# Minibinder variants against thiamine-monophosphate kinase

The target was a bacterial thiamine-monophosphate kinase.

Target sequence: MERLLRPLAEGAPEALGLADDAAVIPSRPGFDLVVTKDAIVEGVHFLPDDRPEEVARKLLRVNLSDLAAKGAEPFGYFLAVAWPAHYGEAEREAFVGGLAADQAEFGVKLLGGDTVCTPGPFTASVTMMGWTPAGQMVRRDGARPGQVLLVTGTIGDGGLGLKAAQGFLEGEGAGMLAARYRRPEPRLGLREALRAHASACIDISDGLIADAIHIEEAGKVALQIDLERLPLSPAAQSWLALQPSAAAGLVELASAGDDYELLLTADVAAALPLAVAAAEAGFALTPIGRIHEGQGATAILFSLPFMARATRGRQVRERGGAEPRGLLITSPTQPATRSTLPTREREKGVLSPHAPPPDSRLRRPGHRHALPRRRAWQEGGR

Starting binder sequence: GRTEKQVLAIIKYYLNILAMVKYDGDSEETYEKVLENTEERISEASKKWDNPMIDIFKERLEEIKS

Predicted structure:
Amino acid sequence: MERLLRPLAEGAPEALGLADDAAVIPSRPGFDLVVTKDAIVEGVHFLPDDRPEEVARKLLRVNLSDLAAKGAEPFGYFLAVAWPAHYGEAEREAFVGGLAADQAEFGVKLLGGDTVCTPGPFTASVTMMGWTPAGQMVRRDGARPGQVLLVTGTIGDGGLGLKAAQGFLEGEGAGMLAARYRRPEPRLGLREALRAHASACIDISDGLIADAIHIEEAGKVALQIDLERLPLSPAAQSWLALQPSAAAGLVELASAGDDYELLLTADVAAALPLAVAAAEAGFALTPIGRIHEGQGATAILFSLPFMARATRGRQVRERGGAEPRGLLITSPTQPATRSTLPTREREKGVLSPHAPPPDSRLRRPGHRHALPRRRAWQEGGR
Amino acid sequence: GRTEKQVLAIIKYYLNILAMVKYDGDSEETYEKVLENTEERISEASKKWDNPMIDIFKERLEEIKS
Repeated sequence: MERLLRPLAEGAPEALGLADDAAVIPSRPGFDLVVTKDAIVEGVHFLPDDRPEEVARKLLRVNLSDLAAKGAEPFGYFLAVAWPAHYGEAEREAFVGGLAADQAEFGVKLLGGDTVCTPGPFTASVTMMGWTPAGQMVRRDGARPGQVLLVTGTIGDGGLGLKAAQGFLEGEGAGMLAARYRRPEPRLGLREALRAHASACIDISDGLIADAIHIEEAGKVALQIDLERLPLSPAAQSWLALQPSAAAGLVELASAGDDYELLLTADVAAALPLAVAAAEAGFALTPIGRIHEGQGATAILFSLPFMARATRGRQVRERGGAEPRGLLITSPTQPATRSTLPTREREKGVLSPHAPPPDSRLRRPGHRHALPRRRAWQEGGR
Repeated sequence: GRTEKQVLAIIKYYLNILAMVKYDGDSEETYEKVLENTEERISEASKKWDNPMIDIFKERLEEIKS
């Protein structure tokens, strides 16, 4: 088992050839070590029929997306794997090959790992690390009123990609959508510009609306999302045109997970150099809304009749004609006076985590509660 | 320097910001700053390239301004 992983550590003197009980990461003067952790479970975060090499690549890429949102330069990771019964030698070798491919592509290195077997589904955990200049990690709590809300790439391809991977969506574009779901592109190329210009950033893992609520909660601000501004791929646009309600379709795209794009805020003036950095990195950046004083998140649709089910907070009213329309989006931590559209939350590790007691760190496959977080919509003004 | 594709992507983004600040009623100072930067980038691009997208961007700019 360790023999399969050892080649992945060859470029990492910190790993000590995987021949010790620890790795050594020397201090790097002037830099902070940024650390993220995530787990994936078969049947929750990836499909049982997904190829082992693609599962491995997705595992690294979802963790790299977290680092990208923090403005961090990728460095290394620790891996814990619980092999299921259907992962024989060939499947395990394919998984390691997928890790090797993305280590080479993104410049991260394996620093340590442990492998066990489970009678249950495949489970893997990564603790991933990167560097920022000291004090420069981009946080989720920096949003301020008057700022622009921005998103990289496109929204909804993760959710449509899951449908395509399951065989529920076919035709032209289905292959691209399935690839977006299986191999998301971490937006690492923006990391320097994020540190210089962004006030808040997170990646989009549970869906645009769910993750926008995280910025709203952490920054203690209100958000406005303009559904008409959402960047959609050609395949997503074609899918939307076939829906009975364009408004409901846009909400579905914005509520679905697995986009792994970056969601960020910046002052208007700071948003201009971000455009240059995104273009040079080879991906789109789109203004999709604004930050206001107050609390809650609101989605607005100006040209389409629209209704959404509230889960917390205020009802969304449907309107015709050219006048503005909106949704109420409320924070899940703001009970009582808000309602939101129900959302499927896919936090890494699935559940609202409570760390195990510090003195009993176990190697068994972990239990994490997977509770879908609800999203809120609010009809916006103006 | 930047490629034609990169410059067109930057101009599209600037037009999106300009429309947003105009619609949302940001200060005249903010609007004029974004407008000036947008006009400069369109002007520079039209000196370098004869791309139909630049004409589309000029039309969009006039729509926003009106």

All structures and binding outcomes described here were computed, not measured.

## Q6N

Relative to the starting design, the first incumbent, Q6N made the predicted interaction neither stronger nor weaker. Gln6, in binder helix 1, lay against target Ala279, and the shorter Asn kept that contact while adding a hydrogen bond to the Ala279 backbone. Elsewhere, binder Arg2 lost its salt bridge to target Glu280, and binder Met20 lost touch with target Val148. The change was not kept.

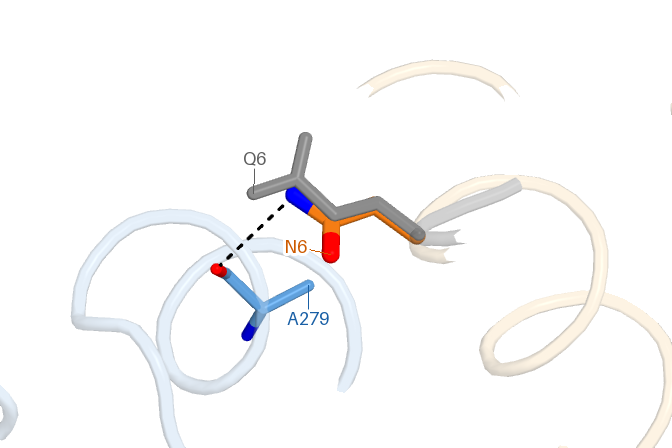
Q6N beside target Ala279, with the old binder laid onto the new pose, the old side chain gray, the new one orange and target residues blue. Only one of the repeated predictions is pictured each time, with dashes for its possible hydrogen bonds; some don't hold up in repeat predictions, and the text doesn't count them.

## A9W+M20E

Given A9W+M20E, the binder was predicted to bind far worse. In helix 1, Ala9 had made no steady contact, whereas Met20 had nestled among target Val148, Arg229, Pro287, Gly289 and Arg290. The mutant could not be placed reliably on the target. A carboxylate may have suited that partly nonpolar site poorly, but the bulky Trp9 could also have been responsible. Both changes were dropped.

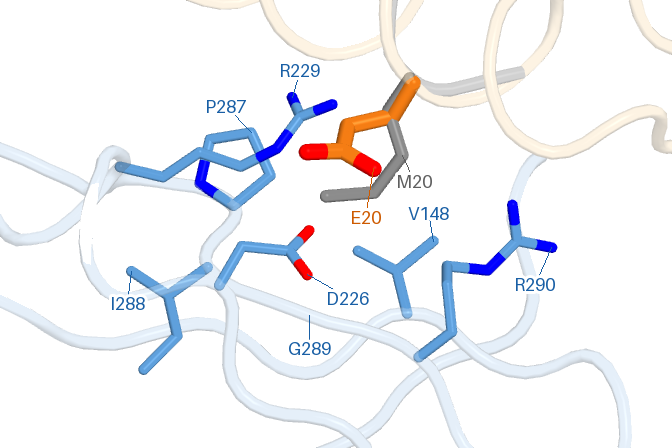
M20E, with the mutant laid onto the earlier design's pose, near target Val148, Arg229, Pro287, Gly289 and Arg290.

## M20W

The M20W substitution greatly reduced predicted affinity. Again no dependable pose emerged, so there were no new contacts to interpret. Since Trp is largely hydrophobic, greasiness alone seemed insufficient here: the site around target Pro287 probably accommodated a slim, flexible chain better than a large, rigid ring. Met20 stayed in the binder.

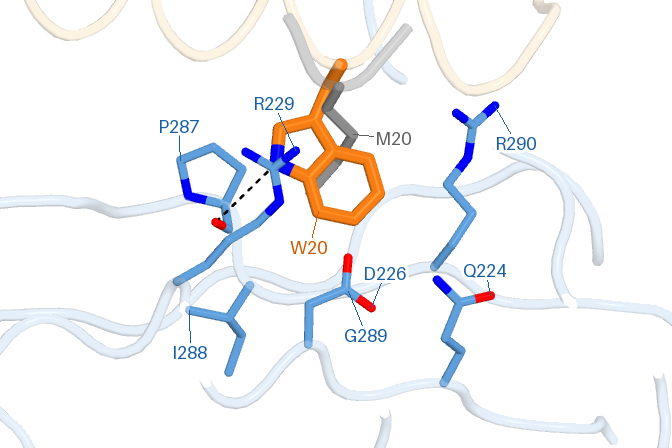
M20W among target residues including Arg229, Pro287, Gly289 and Arg290.

## Y13F

With Y13F, the binder ranked far above the incumbent in predicted binding. Tyr13, in helix 1, had sat among target Leu150, Ala271, Ala275, Leu285 and Pro287, with a hydrogen bond to the Ala271 backbone. Phe gave up that bond, kept the packing and also reached target Leu272, while binder Met20 lost its contact with target Val148. Burying a hydroxyl in this nonpolar patch had probably cost more than the hydrogen bond repaid. This mutant became the incumbent.

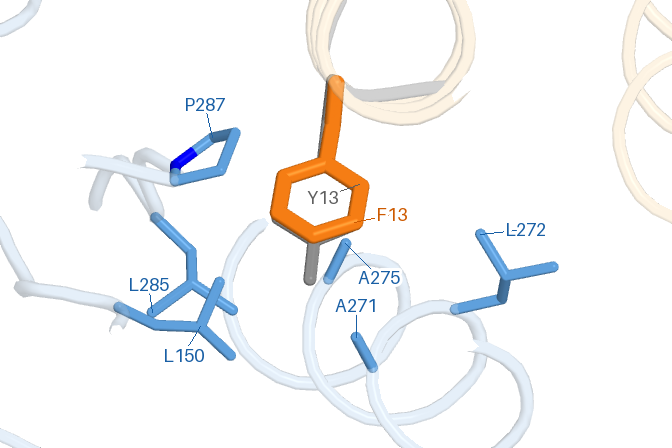
Y13F, with the old binder laid onto the new pose, among target Leu150, Ala271, Leu272, Ala275, Leu285 and Pro287.

## R41F

Compared with the incumbent, R41F left the modelled interaction about as strong. Arg41, in binder helix 2, had only grazed target Val276, and Phe found no lasting partner. An added hydrophobic ring apparently offered little without a surface to cover. The change was set aside.

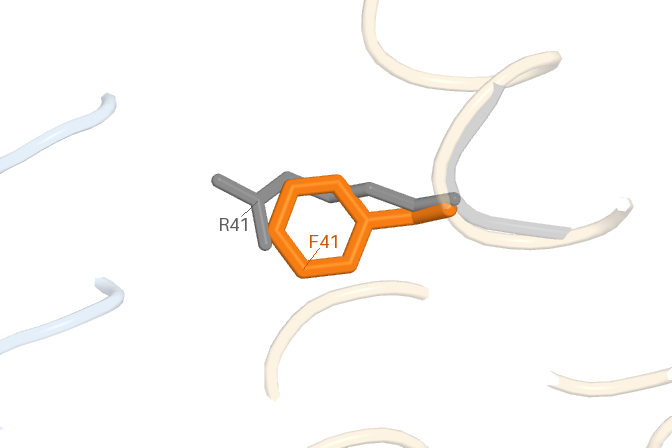
R41F, with the old binder laid onto the new pose and no target residue close enough to be drawn.

## R2L

Once given R2L, the binder was expected to bind the target better. Arg2, in a loop at the binder's N-terminus, had formed a salt bridge with target Glu280, and Leu rested against that residue instead. Binder Phe13 also traded target Leu272 for Thr286. Exposed salt bridges often contribute little because water competes for both charges, so covering the glutamate's methylene groups may have been worth more. R2L was carried forward.

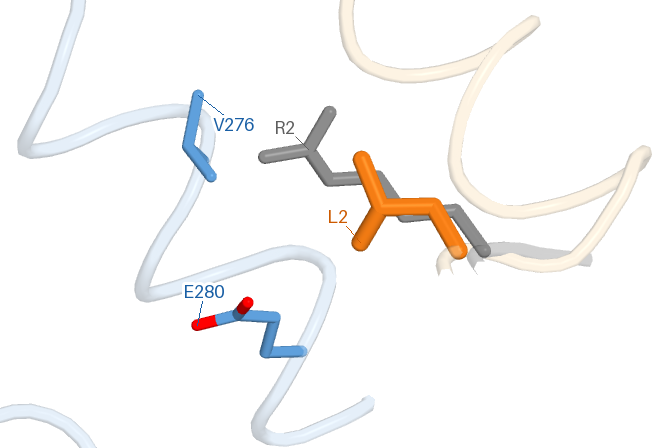
R2L beside target Val276 and Glu280.

## L2K

The L2K substitution lowered computed affinity. Lys kept the packing against target Glu280 and restored a salt bridge, but the pose shifted. Binder Gln6 lost a hydrogen bond to the target Ala279 backbone, binder Asn37 left target Leu272, and binder Phe13 swapped target Thr286 for Leu272. Binder Met20 and Tyr23 gained contacts with target Val148 and Arg317, respectively. With both Arg and Lys trailing Leu, position 2 seemed to prefer a nonpolar group to a complementary charge. Leu2 was retained.

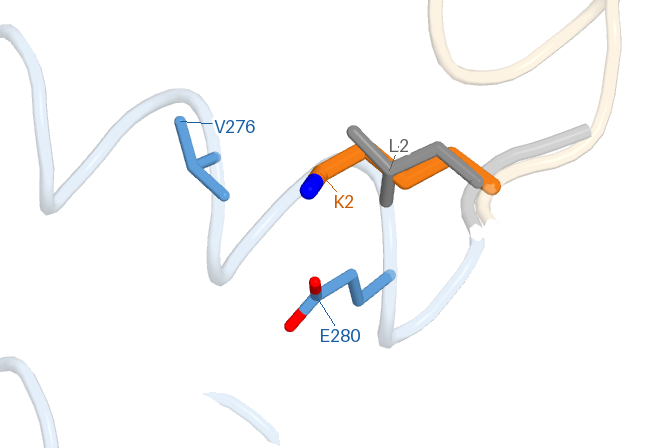
L2K, with the old binder laid onto the new pose, beside target Val276 and Glu280.

## Y23R+K33F

With Y23R+K33F, the binder was predicted to rank above the incumbent. In helix 1, Tyr23 had lacked a steady partner, while Arg formed a salt bridge with target Asp226, albeit near the like charge of target Arg229. In helix 2, Lys33 had touched target Ala269, and Phe covered both Ala269 and Leu272, a plausible match for those nonpolar side chains. This comparison could not apportion the gain, and both changes entered the incumbent.

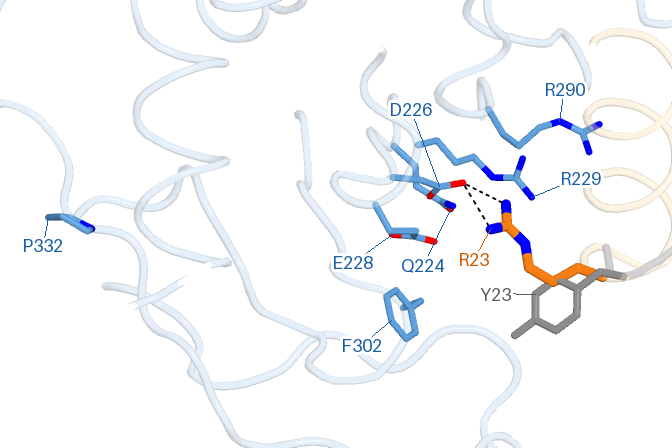
Y23R among target residues including Asp226, Arg229 and Arg290.

## A19Q

Against the new incumbent, A19Q neither strengthened nor weakened the predicted interaction. Ala19, in binder helix 1, had scarcely reached target Arg229, and the longer Gln hydrogen-bonded to it. That bond may simply have replaced ones both side chains made with water. The incumbent stood.

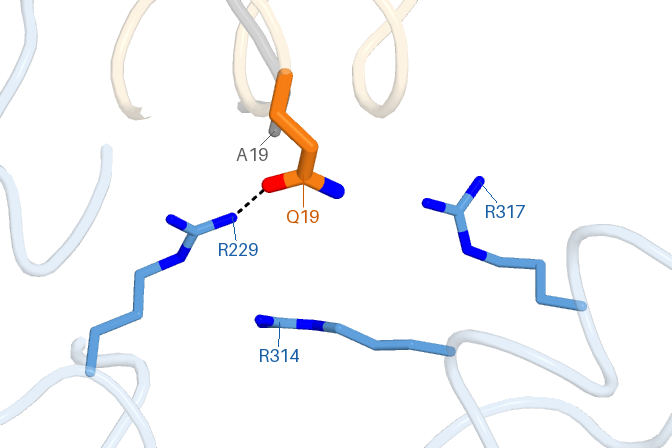
A19Q near target Arg229, Arg314 and Arg317.

## N16D

Given N16D, the binder was expected to bind about as well as before. Asn16, in helix 1, had leaned on target Pro287, and the similarly shaped Asp did the same. The contact appeared to tolerate a negative charge without profiting from it. The change was not adopted.

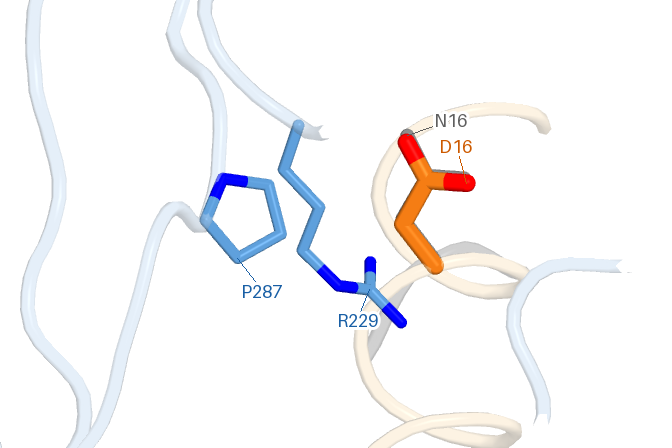
N16D near target Arg229 and Pro287.

## R23V

The R23V substitution was roughly neutral for predicted affinity. Val made no steady contact, removing both the salt bridge to target Asp226 and the close approach to target Arg229. That attraction and repulsion may have nearly cancelled. This pointed to K33F as the likelier source of the earlier gain, although a benefit from removing binder Tyr23 was not excluded. The incumbent kept Arg23.

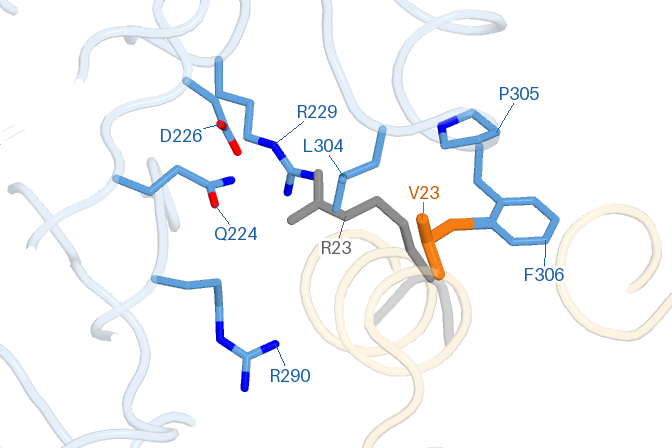
R23V with target residues including Gln224, Asp226, Arg229 and Arg290.

## I10V+F13M

With I10V+F13M, the binder ranked alongside the incumbent in the predictions. In helix 1, the smaller Val10 held on to target Val276 but lost Ala279. Met13 kept target Ala275 and Leu285 and added Ala279 and Ala284, giving up Leu150, Ala271, Thr286 and Pro287.

Nearby, binder Tyr14 gained target Ala275 and Val276, binder Ile17 moved from target Val148 to Ala271, and binder Gln6 lost its hydrogen bond to the target backbone. The hydrophobic face seemed to have repacked to similar effect, though the separate contributions of the changes remained unknown. Neither was kept.

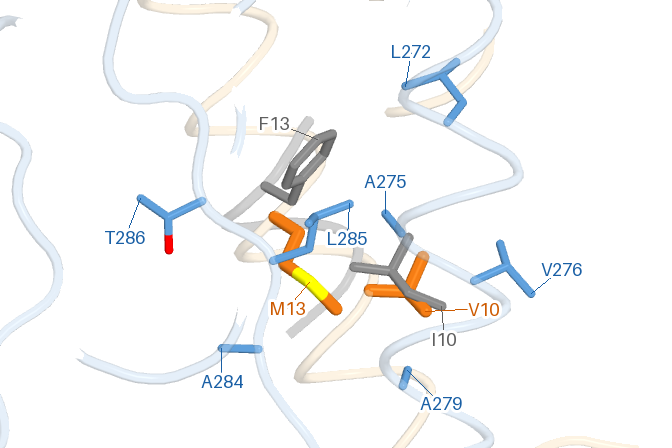
I10V+F13M among target residues including Ala275, Val276, Ala279, Ala284 and Leu285.

## R23T

Relative to the incumbent, R23T made no clear difference to the computed strength of binding. Thr, like Val, lost the pairing with target Asp226, avoided target Arg229 and found no other stable contact. This supported the inference that the salt bridge brought little net benefit. The incumbent was unchanged.

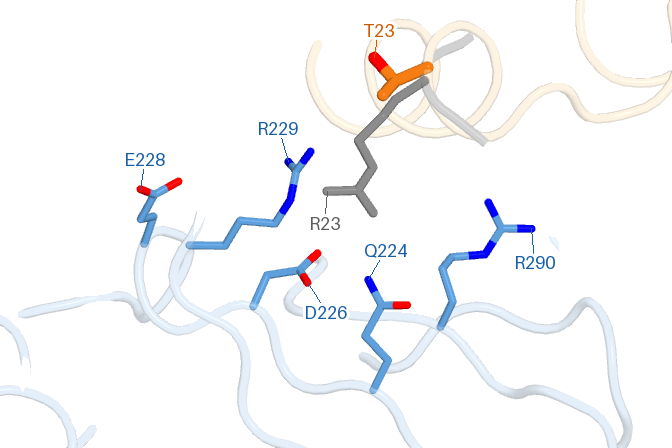
R23T near target Gln224, Asp226, Glu228, Arg229 and Arg290.

## N16K+A19G

A binder given N16K+A19G was predicted to bind much like the incumbent. In helix 1, Lys16 lay against target Pro287 as Asn had, while Gly19 lost the glancing contact of Ala with target Arg229. Neutral, acidic and basic residues at binder position 16 had now all preserved the proline contact, suggesting that charge mattered little there. The pair was not carried forward.

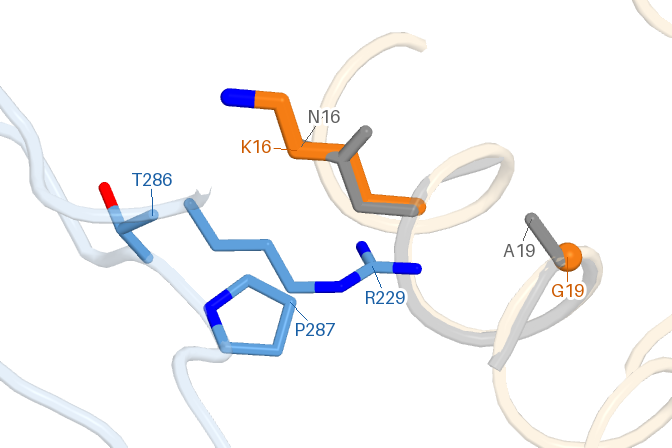
N16K+A19G near target Arg229, Thr286 and Pro287.

## Y14L

The Y14L substitution reduced modelled affinity. In binder helix 1, Leu14 still touched target Leu272, as Tyr had. However, binder Phe33 lost its contact with that residue while binder Arg41 gained one, and binder Phe13 parted from target Thr286. The broad Tyr ring may have supported the surrounding packing in a way Leu could not. The binder kept Tyr14.

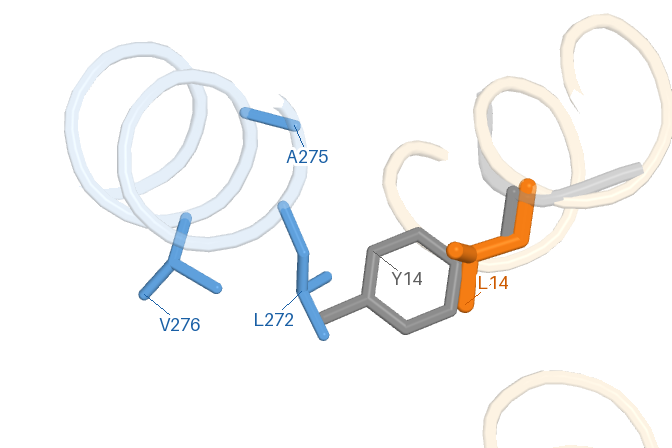
Y14L beside target Leu272, Ala275 and Val276.

## R2L+Y13F+Y23R+K33F

The best design overall carried R2L+Y13F+Y23R+K33F. It ranked far above the start in predicted binding, and its interface was modelled with confidence.

Final binder sequence: GLTEKQVLAIIKFYLNILAMVKRDGDSEETYEFVLENTEERISEASKKWDNPMIDIFKERLEEIKS

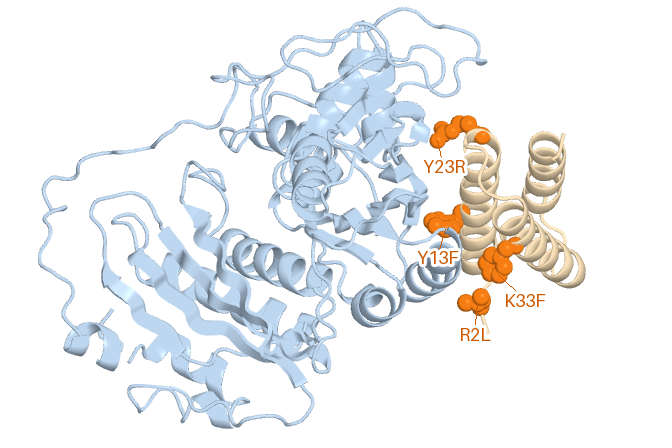
The whole final complex, with the target pale blue, the binder pale orange and the side chains that differ from the start as orange spheres.

## What the target wanted from a binder

The predictions favored a hydrophobic face on binder helix 1, centered on Phe13 in the patch formed by target Leu150, Ala271, Ala275, Leu285 and Pro287. Phe far outperformed Tyr there, and Met was tolerated together with Val10. They also favored flexible Met at binder position 20, aromatic Tyr over Leu at 14, and nonpolar Leu at 2. In helix 2, Phe33 against target Ala269 and Leu272 probably helped, though it was never tested alone.

Binder Ile10, Ile17 and Val21 extended the nonpolar face, and binder Asp24 and Asp26 formed salt bridges with target Arg290, but their individual importance was not tested. Binder positions 6, 16, 19 and 41 accepted the alternatives tried, and Arg, Val and Thr fared alike at 23.

The predictions argued against a hydroxyl on the ring at binder position 13, a positive charge at 2, Trp at 20 and the A9W+M20E combination. On the whole they favored well-fitted nonpolar packing, while an extra hydrogen bond or salt bridge was no reliable sign of improvement.